Student: Which surface does this two-helix, 83-residue minibinder cover? Its target is the C-terminal ligand-binding domain of a TetR/AcrR family transcriptional regulator from Mycobacteriaceae.

Target: MAEAVMQAYALAEFTLPNTGDLVEDLRTWMHQYAALSAASENVVLVRALAAAAAEDLRDRDTLYQQLTGRFHGAVMHRLQIGISSGQVRADADIEAAADALIGAPLYRMLSVTASVDETIRRYDGLIDTLMRGLLIS

Starting binder: NEEEEEEAEALFQFLMTLKNIVRQFLARKFDRRRRREEEEDDDEDDEEEEEEDENIMRALMALLDIIMKLLRKAMEKLEALNQ

Tutor: It lies across a helical face, where the target's M6, L45, L49, L63 and L67 form a hydrophobic patch bordered by charged E55, R58 and D59. All structures and outcomes here are computed, and none is confirmed by experiment. Each mutant is compared with the baseline, the best design so far.

Student: What happens with L11->Q, Q13->E and N82->R in the binder?

Tutor: Predicted affinity is much lower, with no reliable binding pose. L11 rests against the target's E3, M6 and Q7, while the other two lack stable contacts. Losing that packing may matter, but the mutations aren't tested separately.

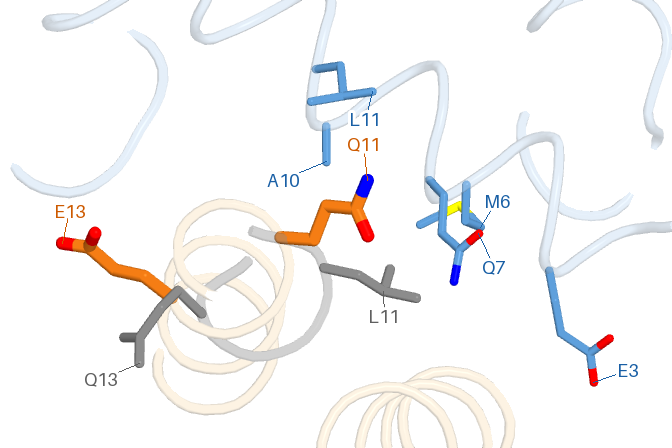
L11->Q and Q13->E near target E3, M6 and Q7, with old side chains gray, new ones orange and target residues blue. In every panel, a dashed line is a polar contact in that particular model; the discussion ignores those that don't recur across predictions.

Student: And E6->R, Q13->E and E52->R?

Tutor: The modelled interface improves, making this the baseline. Positions 6 and 13 stay out of steady contact. At 52, repulsion from the target's E55 becomes a salt bridge, a plausible source of the gain, although binder K29 gives up its own bridge to that residue.

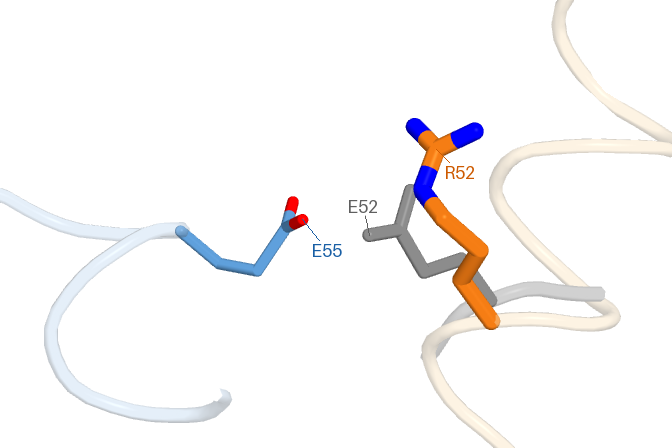
E52->R beside target E55.

Student: How about E9->Q, E38->A and A59->F?

Tutor: That is predicted to be very damaging, leaving the binder's placement uncertain. Only A59 reaches the target, grazing A48, so a phenylalanine ring may be too bulky there.

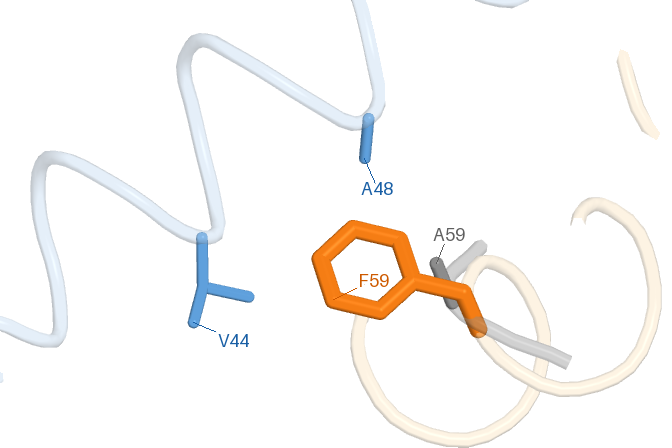
A59->F, overlaid on the baseline, near target V44 and A48.

Student: What about L11->Q, F25->L and K73->I?

Tutor: Predicted affinity is higher, and all three carry forward. The binder shifts: Q11 hydrogen-bonds to the target's N42, and both Q11 and binder F14 meet target L36. The smaller L25 keeps target D59 and T62 but releases L49 and A52, while I73 loses the salt bridge to target E3. L11->Q also appears in the first mutant, so its effect seems to depend on its companions.

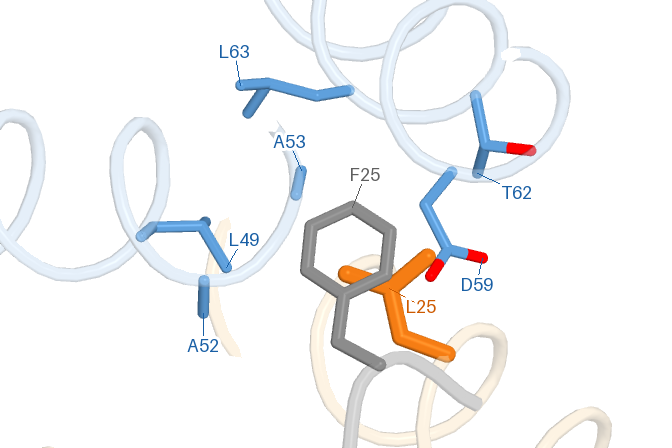
F25->L among target L49, A52, D59 and T62.

Student: Next, Q11->E, E13->D and R28->E?

Tutor: The modelled interface deteriorates sharply, and no clear pose emerges. In the baseline, Q11 bonds to target N42, E13 pairs with target R70, and R28 with target D59. Reversing the charge at 28 probably turns attraction into repulsion, and the shorter D13 may not reach its partner.

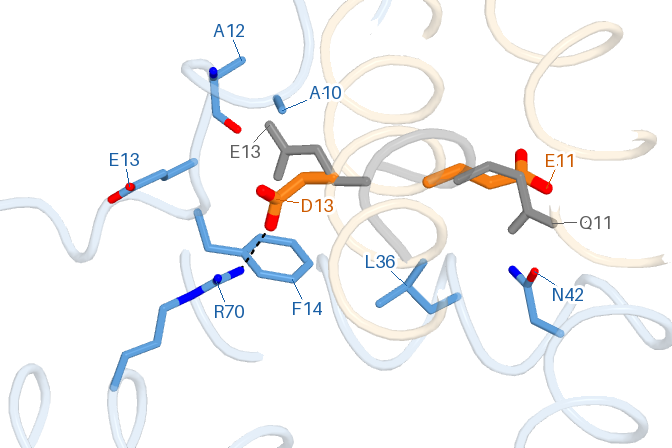
E13->D and Q11->E near target L36, N42 and R70.

Student: E9->I, I21->W and I67->N?

Tutor: Predicted affinity is far lower, without a dependable pose. I21 nestles among the target's L49, L63 and Q66, where tryptophan may not fit. Polar asparagine seems a poor substitute for I67 against target L45, and E9's contact with target Y9 is also at stake.

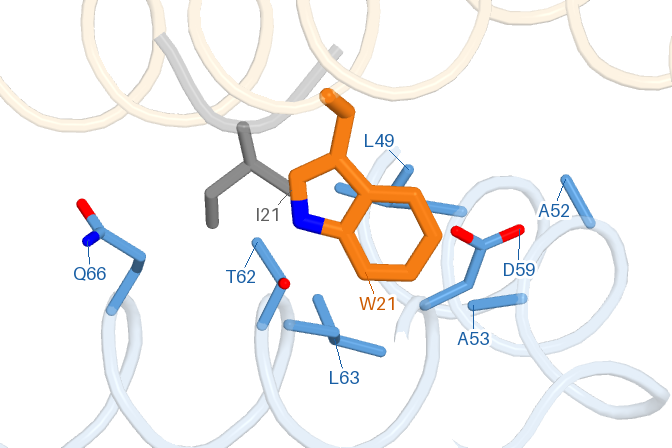
I21->W, overlaid on the baseline, among target L49, L63 and Q66.

Student: What do E7->A, F14->L and R32->Y do?

Tutor: They are predicted to be severely damaging, and the binder finds no settled position. E7 only brushes target A35, but R32 pairs with target D56, and F14 fills the space among target L36, N42, V46 and M109. Leucine may fill it too poorly.

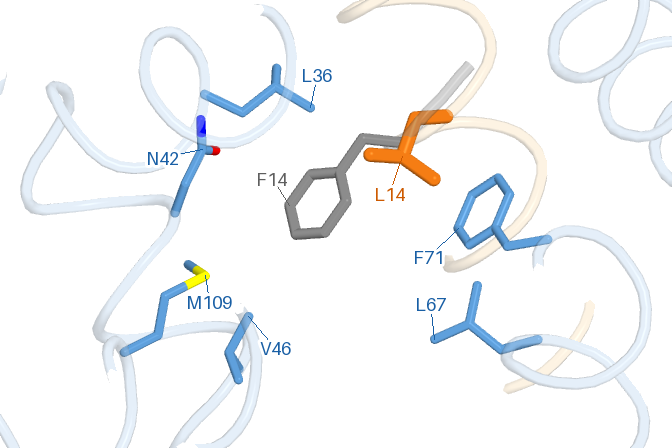
F14->L among target L36, N42, V46 and M109.

Student: And E13->N, F14->Y and L60->M?

Tutor: The modelled interface deteriorates. Y14 and M60 keep their predecessors' neighbors, but neutral N13 loses the salt bridge to target R70. That loss could be responsible, as could placing tyrosine's hydroxyl in a largely nonpolar site.

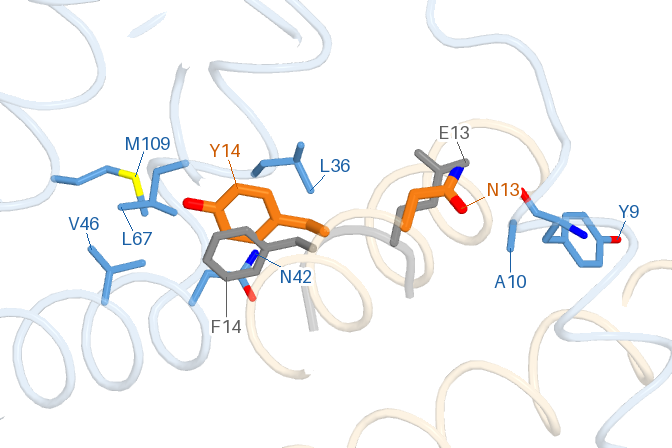
F14->Y and E13->N near target Y9, A10, L36 and V46.

Student: How do E13->Q, F30->E and I66->V fare?

Tutor: Predicted affinity is much lower, with no trustworthy pose. Glutamine cannot keep E13's salt bridge to target R70. F30 has no stable contact and I66 just skims target L45, so the contacts hardly explain so large a drop.

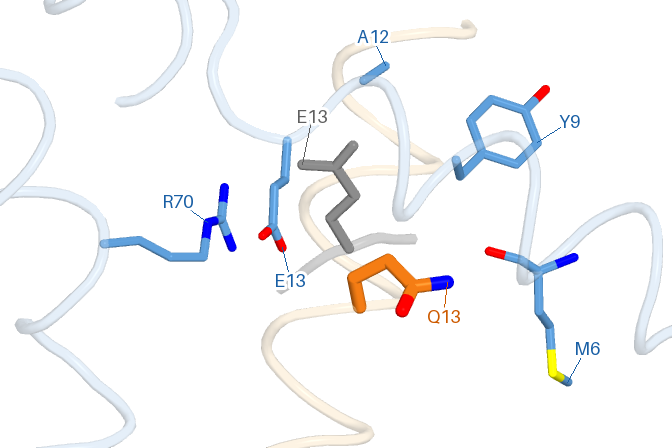
E13->Q, overlaid on the baseline, near target Y9 and R70.

Student: What of A10->L, E79->A and Q83->S?

Tutor: This mutant is predicted to be advantageous and becomes the baseline. A10 touches target L36, whereas the longer leucine reaches target F14, Q32 and Y33. Positions 79 and 83 have no steady contacts before or after, so packing against those aromatic rings is the likeliest explanation.

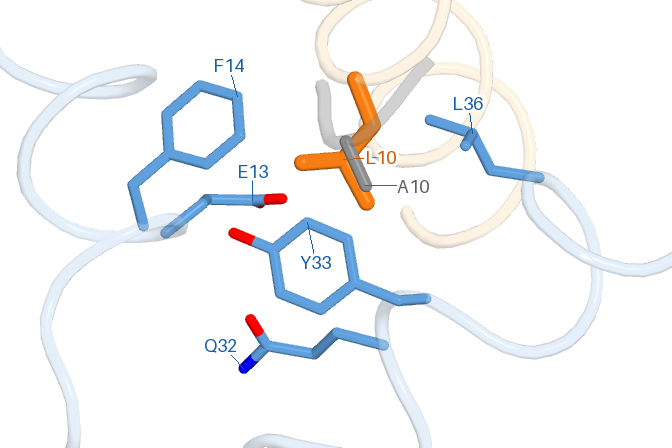
A10->L beside target F14, Q32 and Y33.

Student: E7->Q, V22->G and I66->V?

Tutor: The modelled interface deteriorates badly, and the pose becomes unreliable. E7 and I66 make only glancing contacts, but V22 leans on target L49. Glycine removes that side chain and tends to destabilize helices.

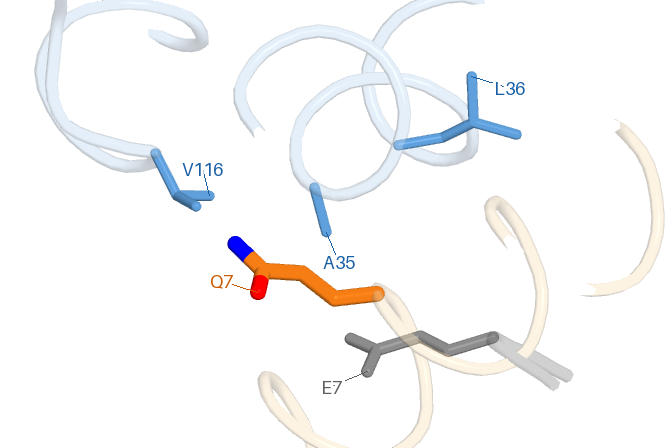
E7->Q, overlaid on the baseline, near target A35 and L36.

Student: Then E9->R, K29->F and R52->K?

Tutor: Predicted affinity is far lower. R9 still meets target Y9, and K52 even forms a salt bridge with target E55. However, F29 loses the lysine's bridges to target D56 and D59, which may outweigh that gain.

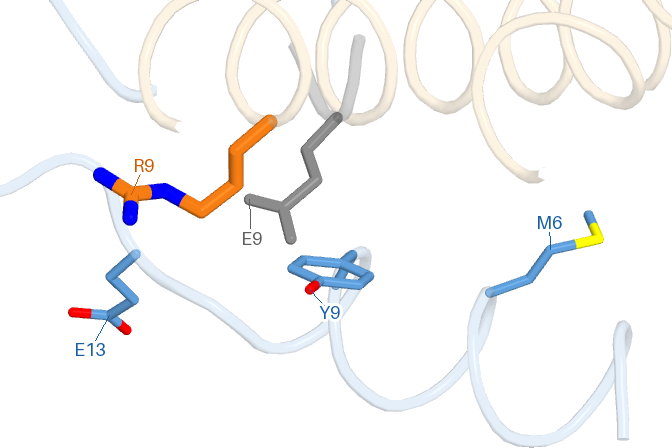
E9->R near target M6, Y9 and E13.

Student: What about E7->P, R32->K and L63->I?

Tutor: They are predicted to be tolerated, with about the same result, so the baseline stands. P7 sits near the helix's start, where proline is less disruptive. K32 loses both attraction to target D56 and repulsion from target R58, which may cancel. I63 keeps target A48 but not L49, while binder I66 gains packing with target L45.

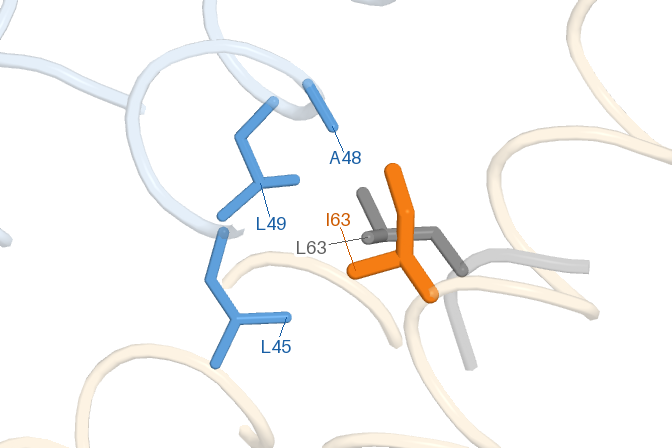
L63->I beside target L45, A48 and L49.

Student: And E2->M, I67->W and L70->M?

Tutor: That combination is predicted to be highly damaging, with no convincing pose. E2 has no stable contact, L70 grazes target L45, and I67 sits against it. With both asparagine and tryptophan appearing in poor mutants, position 67 may need a medium-sized hydrophobic side chain.

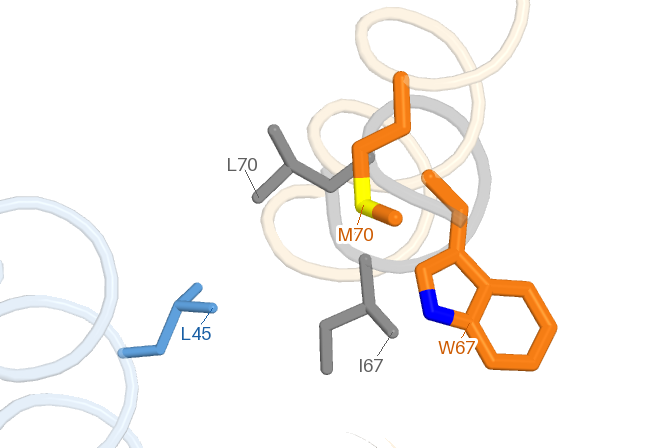
I67->W and L70->M, overlaid on the baseline, near target L45.

Student: How about L10->Q, Q24->T and R28->H?

Tutor: The modelled interface deteriorates greatly. Q10 hydrogen-bonds to target Q32 but loses Y33, and T24 keeps target T62. H28 replaces the salt bridge to target D59 with hydrogen bonds to R58 and D59. These bonds apparently cannot compensate for the lost packing and charge.

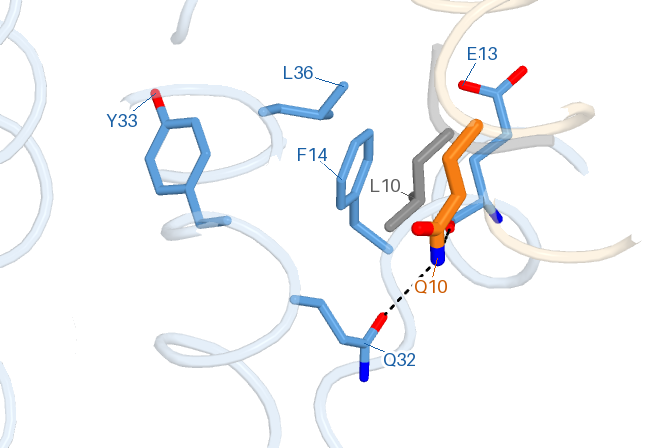
L10->Q beside target F14, Q32 and Y33.

Student: E7->R, L70->I and L78->A?

Tutor: Predicted affinity is much lower, and the binder's position is unresolved. E7 and L70 are peripheral, but L78 covers target M6, which alanine is probably too short to reach.

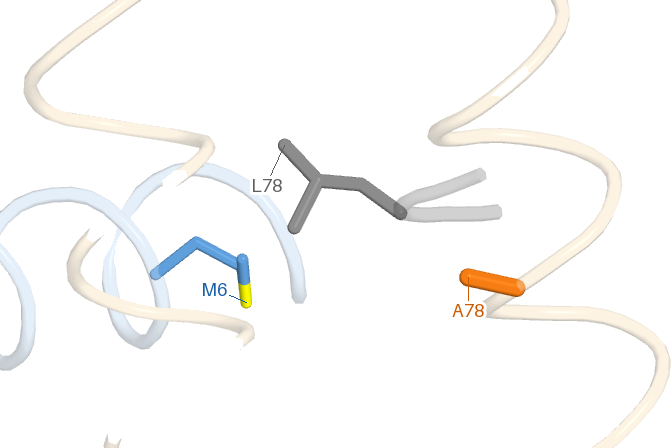
L78->A, overlaid on the baseline, beside target M6.

Student: What happens with K29->E, R32->I and R52->Y?

Tutor: The modelled interface deteriorates drastically, leaving no credible pose. Three positive charges disappear from beside the target's E55, D56 and D59, and E29 adds a negative one, so repulsion is a likely cause.

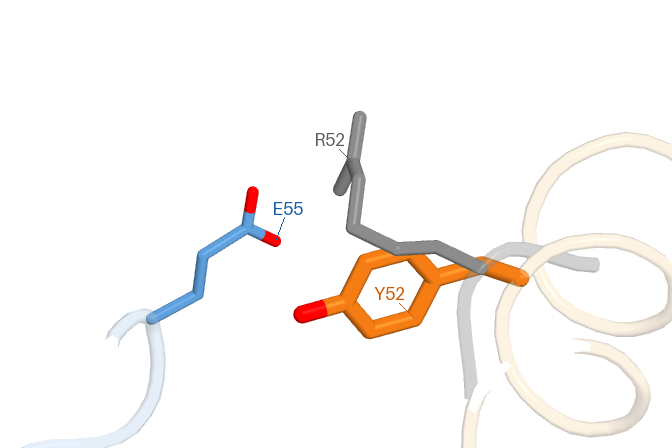
R52->Y, overlaid on the baseline, near target E55.

Student: And R6->K, E13->L and F14->H?

Tutor: Predicted affinity is lower. K6 trades a salt bridge with target E13 for contact with target F14, and L13 moves from target A10 and F14 to L11. The smaller, more polar H14 loses target V46, which may weaken the hydrophobic contact.

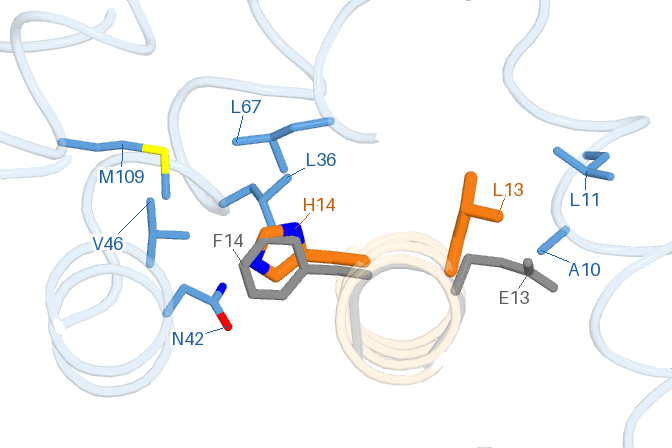
F14->H and E13->L near target L11, L36, N42 and V46.

Student: Which design comes out best overall?

Tutor: The one carrying E6->R, A10->L, L11->Q, Q13->E, F25->L, E52->R, K73->I, E79->A and Q83->S. Its predicted affinity is far higher than the start's, and its interface is confidently modelled.

Final binder: NEEEEREAELQFEFLMTLKNIVRQLLARKFDRRRRREEEEDDDEDDEEEEERDENIMRALMALLDIIMKLLRIAMEKLAALNS

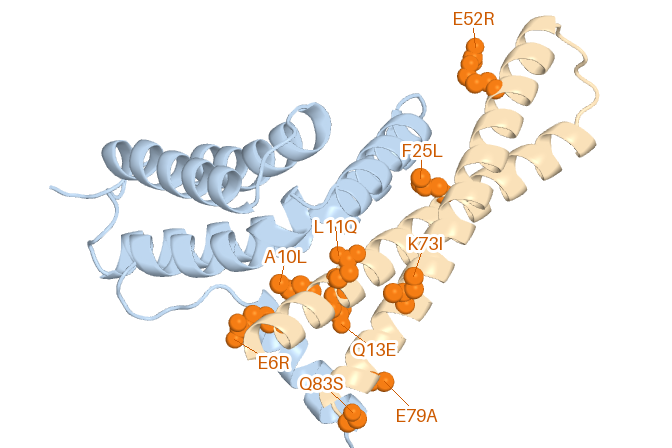
The final complex, with the target pale blue, the binder pale orange and side chains that differ from the start as orange spheres.

Student: So what does this target want from a binder?

Tutor: Since mutations come in groups, individual roles are inferred. The predictions favor a hydrophobic stripe: binder L10 against target F14 and Y33, binder F14 against target L36 and V46, and medium-sized aliphatic residues at 18, 21, 22, 63 and 67 over target L45 and L49. Binder L78 covers target M6.

Around that stripe, they favor positive charge, with binder R28 and K29 facing target D59 and D56, and binder R6 facing target E13. Binder Q11 supplies a hydrogen bond to target N42. They disfavor acidic residues at 28, 29 and 52, tryptophan at 21 or 67, polar replacements at 10, 14 or 67, and trimming the side chains at 22 or 78.